Designing an antibody against YcnE

The site on the putative monooxygenase YcnE poses a mixed chemical problem. Its largely helical surface sets charged and polar side chains beside nonpolar ones, so a binder must cover greasy patches while satisfying nearby hydrogen-bonding groups.

Target: MIKIIAKNFVKKDKIEEVLKLSKELVEATVKEEGCISYEMYQDVKDNTILTMIETWENKETLTLHSQSEHFQRIVPTMSVFMEKPTEMNVYNKVL

Starting antibody Fv: VH: EVQLQQSGVELVRAGSSVKMSCKASGYTFTKYFMNWVKQRPGQGLEWIGYNDPLIDTITYNEKFKGKTTLTVDKSSNTAYMQLRSLTSEDSAVYFCARADLFPGPGYFEYWGQGTTLTVSS VL: DIQMTQIPSSLSASLGDRVSISCRASQDIYKNVNWYQQKPDGTIKLLIYFASSLQSGVPSRFSGSGSGTDYSLTISNLEQEDIATYFCQQLFKVPLTFGGGTKLEIK

A model of the two together, with the target as the first chain:
């Protein structure tokens, strides 16, 4: 079981566009085999920080997600709205 | 500064194997994909595959899956490509290329200088 | 597999010219197209990503455009240093694929 925390730093004037694209991404991703949870959170102190918190069964299901049609269509589109690269951290569940 | 330093020219016999390297510096090795690309003389580019050193996975172009083995050594920030059962068709320049998750694993932002492989009969 | 058809295969132009290189995908790739420059010494660098975004450090005389299946790279005010081979590449679907290349010469 793998947990992903992907912190996105969104350009100030692009928050609504990123949220719209992210909604489509979430709706498709939760249907994937091996997706346990896939939810986006907004930082309470800085509304330009949108964090995707994900849980995957294993590394293979995570790899297939990154190669999916919805990921490859939506994620690059969102990348032009980012202030800087995503901070991504990957965790194994230990408890 | 990001640098990808590839190993030197290889001259090898048909039927043998070769392993070439791509040493990365100037960034956190595990946060990026490492791709390999083949270029035959006077021809275009063919994608071979990539390692994701963050989650220890490999994605191959099916055309190369039986020909190549892609590995990484995180302690030395080095990616390796092994080619087996060499023929003259394997004579080419091979590039490593770093890609970010955004816009995707095919976003080849930084390239190594290339390793020339010549396979003799 | 997504085929990338790049035309022309070679191009001869004068200094100061505007030139365009075309790349067609065998299916919609949703702007998942990069353009690369390979200098005569063999070195490769990224010029354009996501169809039209200029990579940092690339001169503004390079531009990209397109959508759907049809994409192009334009070089305005051609300079001597632009002698190179240019490749388009789709990054929408594995296996990643490249166009056949366009060799640019200055007459």
């Amino acid at each position: 079981m793998i947990k992903i925390i992907a912190k996105n730093f969104v350009k100030k004037d692009k928050i609504e566009e990123v949220l719209k694209l992210s909604k489509e991404l979430v709706e498709a991703t939760v249907k994937e085999e091996g997706c346990i949870s896939y939810e986006m959170y907004q930082d309470v102190k800085d509304n330009t920080i949108l964090t995707m918190i994900e849980t995957w069964e294993n590394k293979e299901t995570l790899t297939l997600h990154s190669q999916s049609e919805h990921f490859q269509r939506i994620v690059p589109t969102m990348s032009v709205f980012m202030e800087k690269p995503t901070e991504m951290n990957v965790y194994n569940k230990v408890l | 500064e990001v640098q990808l330093q590839q190993s030197g020219v290889e001259l090898v016999r048909a039927g043998s194997s070769v392993k070439m390297s791509c040493k990365a510096s100037g960034y956190t090795f595990t946060k990026y994909f490492m791709n390999w690309v083949k270029q035959r003389p006077g021809q275009g580019l063919e994608w071979i595959g990539y390692n994701d050193p963050l989650i220890d996975t490999i994605t191959y172009n099916e055309k190369f899956k039986g020909k190549t083995t892609l590995t990484v050594d995180k302690s030395s920030n080095t990616a390796y490509m092994q080619l087996r059962s060499l023929t003259s068709e394997d004579s080419a320049v091979y590039f490593c290329a770093r890609a970010d998750l955004f816009p995707g694993p095919g976003y080849f932002e930084y390239w190594g200088q290339g390793t020339t492989l010549t396979v003799s009969s | 597999d997504i085929q990338m058809t790049q035309i022309p295969s070679s191009l001869s132009a004068s200094l100061g010219d505007r030139v365009s290189i075309s790349c067609r995908a065998s299916q919609d790739i949703y702007k998942n197209v990069n353009w690369y420059q390979q200098k005569p010494d063999g070195t490769i660098k990224l010029l354009i990503y996501f169809a039209s975004s200029l990579q940092s450090g690339v001169p503004s005389r390079f531009s990209g455009s397109g959508s759907g299946t049809d994409y192009s790279l334009t070089i305005s005010n051609l300079e001597q240093e632009d002698i190179a081979t240019y490749f388009c590449q789709q990054l929408f679907k594995v296996p990643l694929t490249f166009g056949g290349g366009t060799k640019l010469e200055i007459k």

Numbering is sequential along each chain. Binder residues are marked VH or VL; unmarked residues belong to the target. All structures and binding effects here are computed and would need experiments to confirm them. Each variant is built on and compared with the running best, initially the starting design.

1. Q: Is VH L101I predicted to weaken the interaction? A: Yes, greatly. The CDR-H3 leucine rests against target M88, whereas the variant has no reliable pose. Isoleucine is equally nonpolar but branches at the beta carbon, which may crowd the loop backbone. Leucine stays.

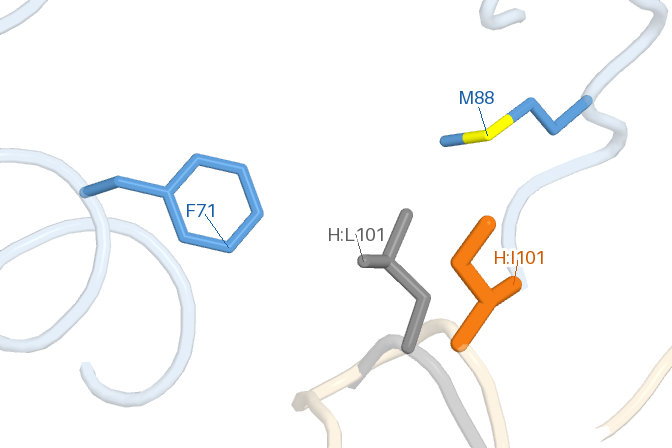
VH L101I near target F71 and M88, with the old side chain gray, the new one orange and target residues blue. In every panel, a dashed line is a polar contact in that particular model; the description keeps to bonds found in a majority of the models.

2. Q: Is predicted binding gained or reduced with VL F50Y? A: Reduced. The CDR-L2 phenylalanine lies against target P76 and T77. The variant's placement is uncertain, but an added hydroxyl may suit this nonpolar contact poorly. Phenylalanine stays.

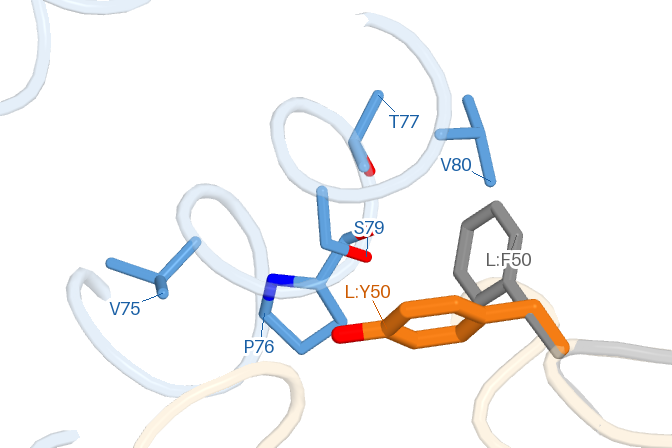
VL F50Y, overlaid on the earlier pose, near target P76, T77 and V80.

3. Q: Is VH T59I a predicted upgrade or downgrade? A: A large downgrade. This CDR-H2 threonine hydrogen-bonds to target Q67. Isoleucine lacks the hydroxyl, a plausible reason the variant finds no dependable pose. The change is dropped.

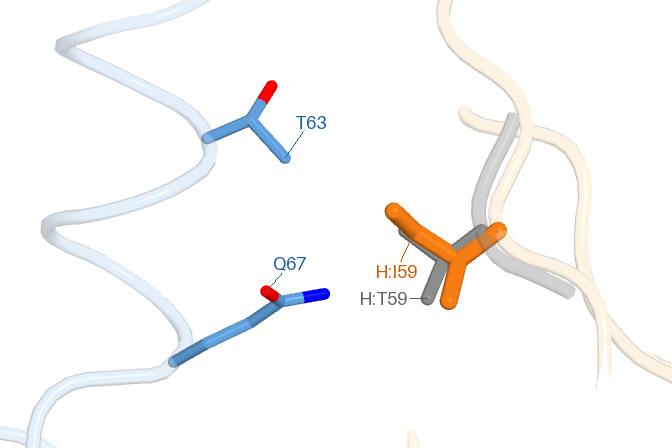
VH T59I near target T63 and Q67.

4. Q: Suppose VH L101V is introduced. What happens to predicted binding? A: It weakens, and the model cannot place the variant with confidence. Valine has less reach toward target M88 and, like isoleucine, is beta-branched, suggesting that shape matters here. Leucine again stays.

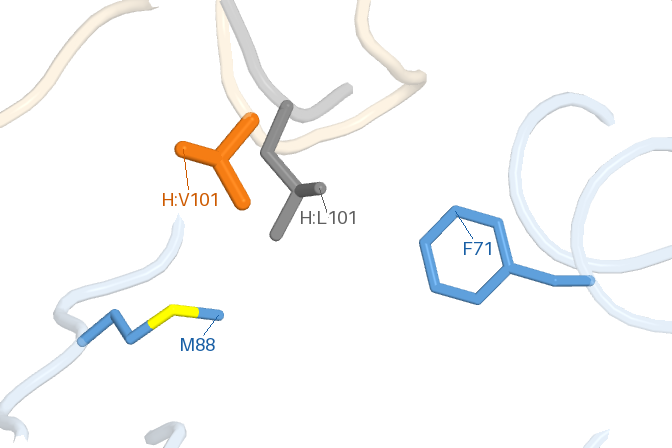
VH L101V near target F71 and M88.

5. Q: Is the VH D56S variant a stronger predicted binder than the running best? A: No, weaker. The CDR-H2 aspartate only grazes target K59, and the variant's pose is unresolved. Losing a negative charge near lysine may matter, though so faint a contact cannot establish that. Aspartate stays.

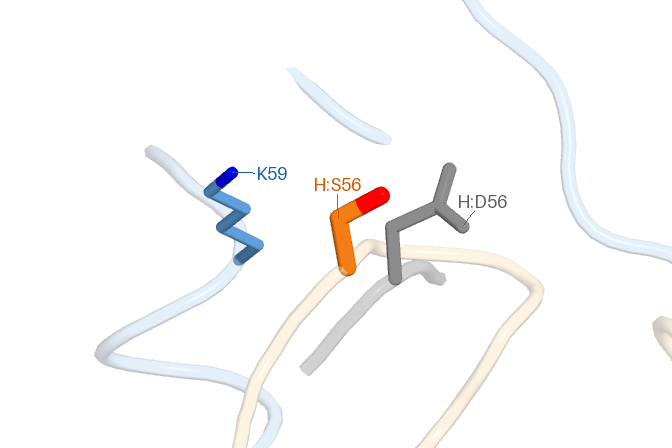
VH D56S near target K59.

6. Q: Would VH P105K be a gain or a loss for predicted binding? A: A large loss. The CDR-H3 proline just brushes target Q72, and the variant has no trustworthy pose. Lysine may loosen a loop that proline stiffens, or bring positive charge too near target R73. Proline stays.

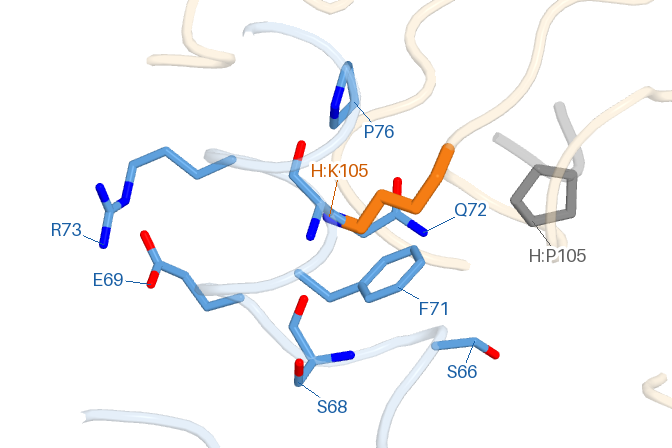
VH P105K, overlaid on the earlier pose, near target E69, Q72 and R73.

7. Q: Is VL Y30E expected to weaken the interaction? A: Yes, sharply. The CDR-L1 tyrosine lies against target R73, and aromatic rings make good partners for arginine. Glutamate offers an opposite charge but yields no settled pose, so the ring's broad surface probably matters more. Tyrosine stays.

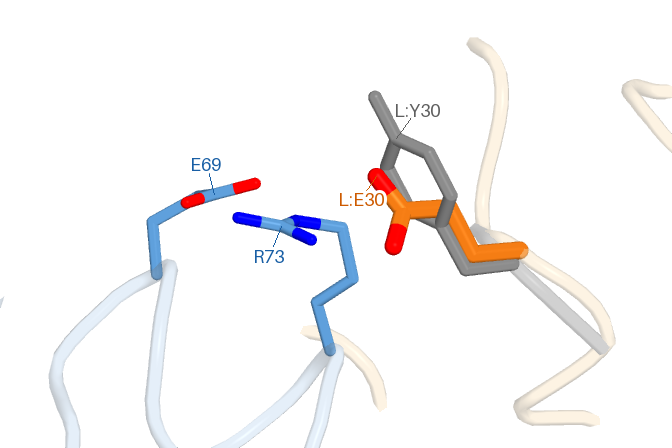
VL Y30E, overlaid on the earlier pose, near target E69 and R73.

8. Q: Is modelled binding gained or reduced with VH T59N? A: Greatly reduced, with no reliable pose. Asparagine is polar, yet it fails as isoleucine does. The hydrogen bond to target Q67 seems to need threonine's particular geometry, so threonine stays.

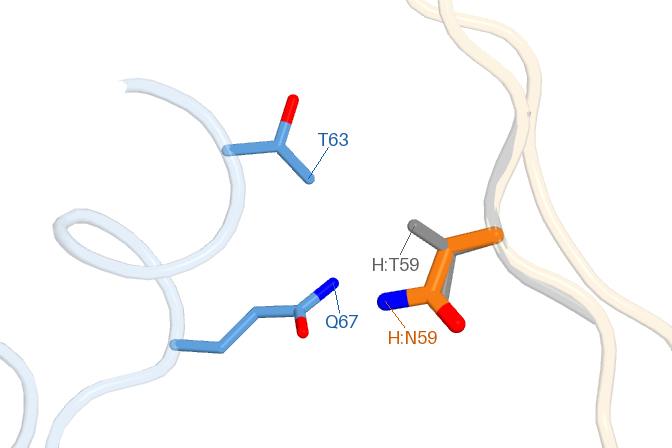
VH T59N, overlaid on the earlier pose, near target T63 and Q67.

9. Q: For predicted binding, is VL N32G an upgrade or a downgrade? A: A downgrade. The CDR-L1 asparagine hydrogen-bonds to the backbone of target Q72. Glycine has no side chain to do so and adds flexibility, either of which could explain the uncertain pose. Asparagine stays.

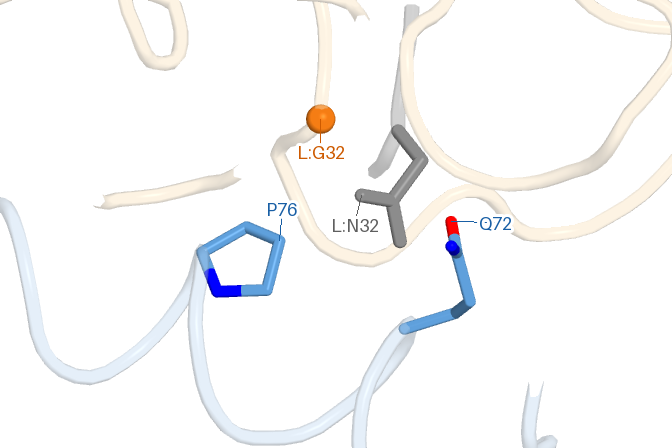
VL N32G near target Q72 and P76.

10. Q: Suppose VH G104T is introduced. How does predicted binding respond? A: It improves. The CDR-H3 glycine has no steady target contact, while threonine lightly touches Q72. Meanwhile VH I55 loses its backbone hydrogen bond to K59 and its packing on L62. These contacts hardly explain the gain; threonine may restrain the loop. This becomes the running best.

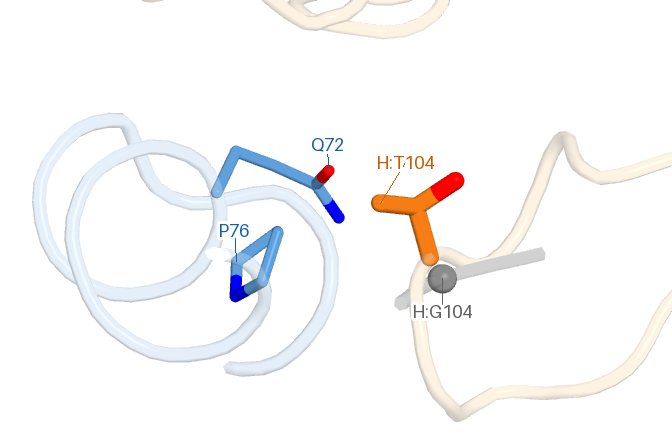
VH G104T near target Q72 and P76.

11. Q: Is the VL F50N variant predicted to bind more strongly than the running best? A: No, more weakly. Asparagine trades packing on target P76 and T77 for a hydrogen bond to S79, and VH I55 regains its backbone bond to K59. Taken with the tyrosine result, this suggests a preference for a wholly nonpolar ring. Phenylalanine stays.

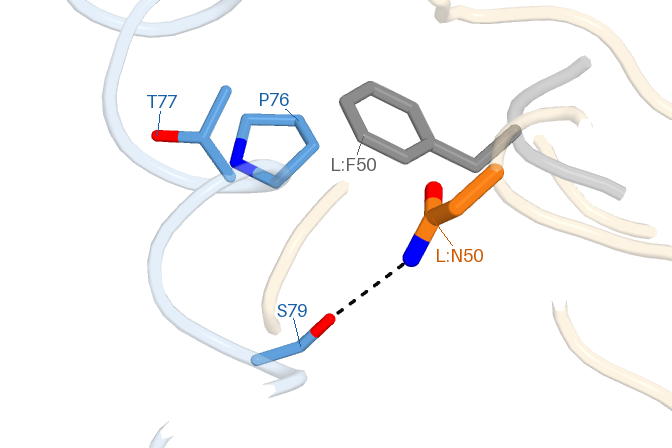
VL F50N near target P76, T77 and S79.

12. Q: Would VH P53L be a predicted gain or loss? A: A gain. Neither residue at this CDR-H2 position holds a steady target contact, but nearby VH I55 shifts its packing from K59 to L62 and V90. Removing proline may let the loop settle onto these nonpolar partners. The change is carried forward.

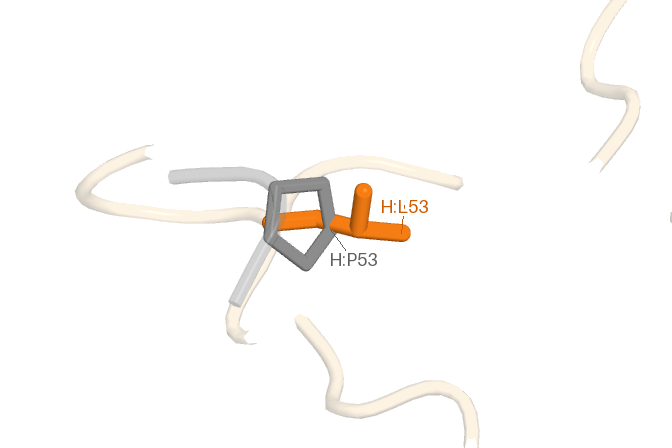
VH P53L, with no target residue close enough to draw.

13. Q: Does VH L101R weaken the modelled interaction? A: No, it tightens. Arginine only skims target M88, where leucine packs, while VH D56 gains a backbone hydrogen bond to K59. The local contact does not explain the gain. Arginine, like leucine, has no beta branch, which may be why it fits where isoleucine and valine do not. It joins the running best.

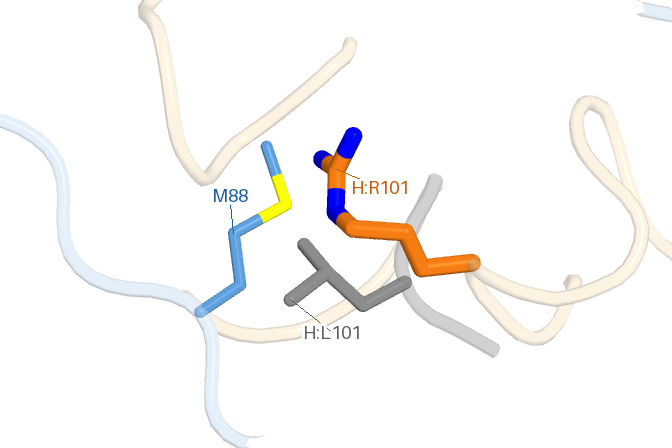
VH L101R near target M88.

14. Q: Is predicted binding gained or reduced with VH P103F? A: Greatly reduced. The CDR-H3 proline sits against target P76, whereas phenylalanine meets S79 instead. VH T104 now packs on Q72, and the backbone bond to K59 passes from VH D56 to VH I55. The bulky replacement probably distorts a fit that compact, rigid proline supports. Proline stays.

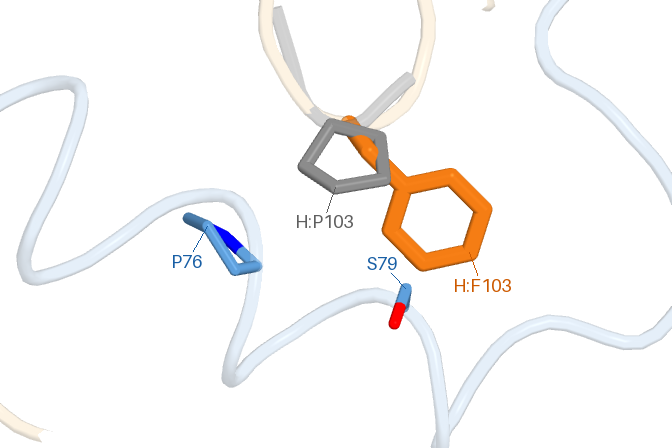
VH P103F near target P76 and S79.

15. Q: Is VH F33Y an expected upgrade or downgrade? A: Neither; a sideways move. Neither ring at this CDR-H1 position touches the target steadily, so the hydroxyl apparently has little to offer or disturb. The running best is unchanged.

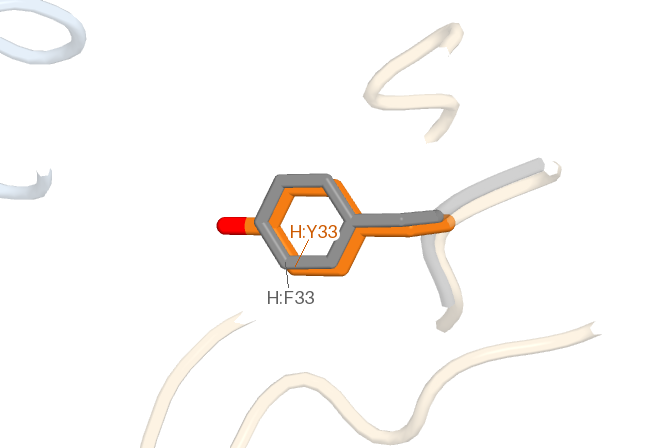
VH F33Y, with no target residue near enough to show.

16. Q: Suppose VH F108E is introduced. What becomes of predicted binding? A: It improves. Neither side chain makes steady target contact, yet VH F102 gains packing on F71, and VH T104 on S79 and M82. Replacing a bulky ring near the base of CDR-H3 may let the loop reseat itself. This becomes the running best.

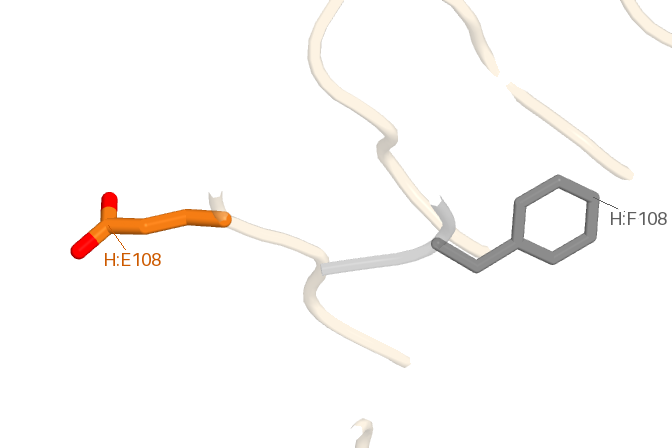
VH F108E, with the old binder overlaid on the new pose and no target residue close enough to draw.

17. Q: Is the VH F102M variant a stronger predicted binder than the running best? A: No, about equivalent. The CDR-H3 phenylalanine packs on target F71, V75, T86 and M88. Methionine keeps only F71 and V75, and VH R101 loses the packing it now has on M88. Covering F71 and V75 with a nonpolar side chain may be enough. Phenylalanine stays.

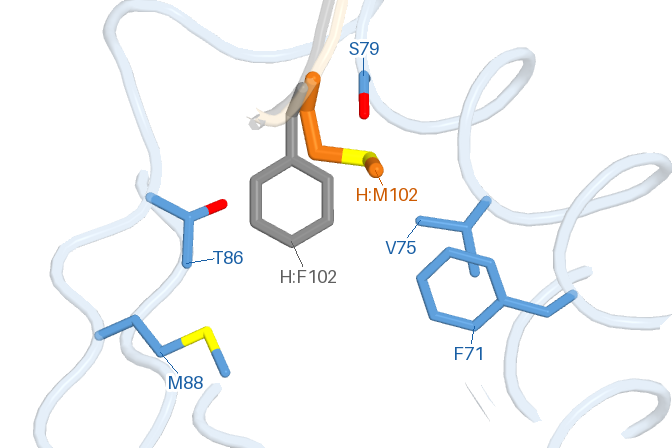
VH F102M near target F71, V75, T86 and M88.

18. Q: Would VH T104W be a gain or a loss for modelled binding? A: Neither one. Threonine packs on target S79, M82 and P85, and tryptophan on K84 and P85. VH P105 moves from M82 to V80, while VH I55 loses T63 and VH R101 loses M88. The extra bulk seems merely to redistribute contacts, and threonine stays.

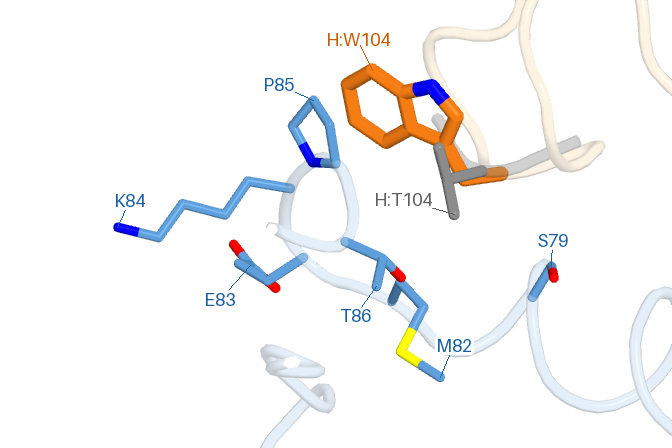
VH T104W near target S79, M82, K84 and P85.

The best design overall is variant 16, carrying VH P53L, L101R, G104T and F108E. It has a confidently modelled interface and is predicted to bind far better than the start.

Final design: VH: EVQLQQSGVELVRAGSSVKMSCKASGYTFTKYFMNWVKQRPGQGLEWIGYNDLLIDTITYNEKFKGKTTLTVDKSSNTAYMQLRSLTSEDSAVYFCARADRFPTPGYEEYWGQGTTLTVSS VL: DIQMTQIPSSLSASLGDRVSISCRASQDIYKNVNWYQQKPDGTIKLLIYFASSLQSGVPSRFSGSGSGTDYSLTISNLEQEDIATYFCQQLFKVPLTFGGGTKLEIK

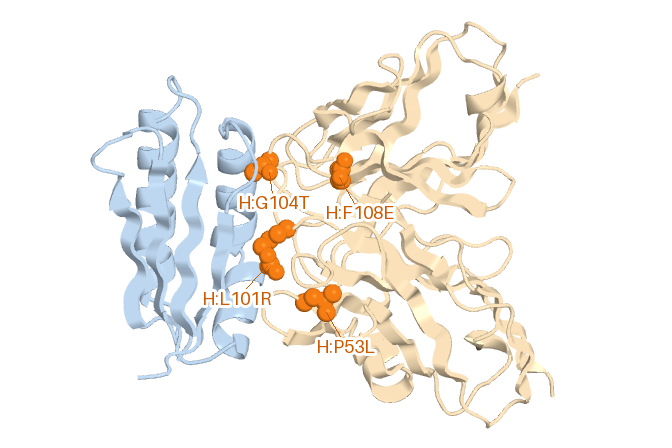
The final complex, with the target pale blue, the binder pale orange and side chains that differ from the start as orange spheres.

What does this target want? The predictions favor precise polar contacts alongside nonpolar packing. In CDR-H2, VH T59 and Y50 hydrogen-bond to Q67, VH T57 to T63, and VH D56 to K59 through a backbone bond, while VH L54 and I55 cover L62, M88 and V90 between them. The light chain supplies an amide, VL N32, for the Q72 backbone, and rings for the helical surface: VL Y30 on R73, VL F50 on P76, T77 and V80, and VL F92 on E69, Q72 and R73. Of these, VH Y50, L54, I55, T57 and VL F92 are untested.

In CDR-H3, the predictions favor arginine at VH 101, phenylalanine or methionine at VH 102 against F71 and V75, prolines at VH 103 and 105, and threonine or tryptophan at VH 104. Leucine at VH 53 and glutamate at VH 108 appear to help indirectly, by positioning their loops. The predictions disfavor beta-branching at VH 101, replacing those prolines, adding polarity at VL 50, and giving up VH D56, VH T59, VL Y30 or VL N32.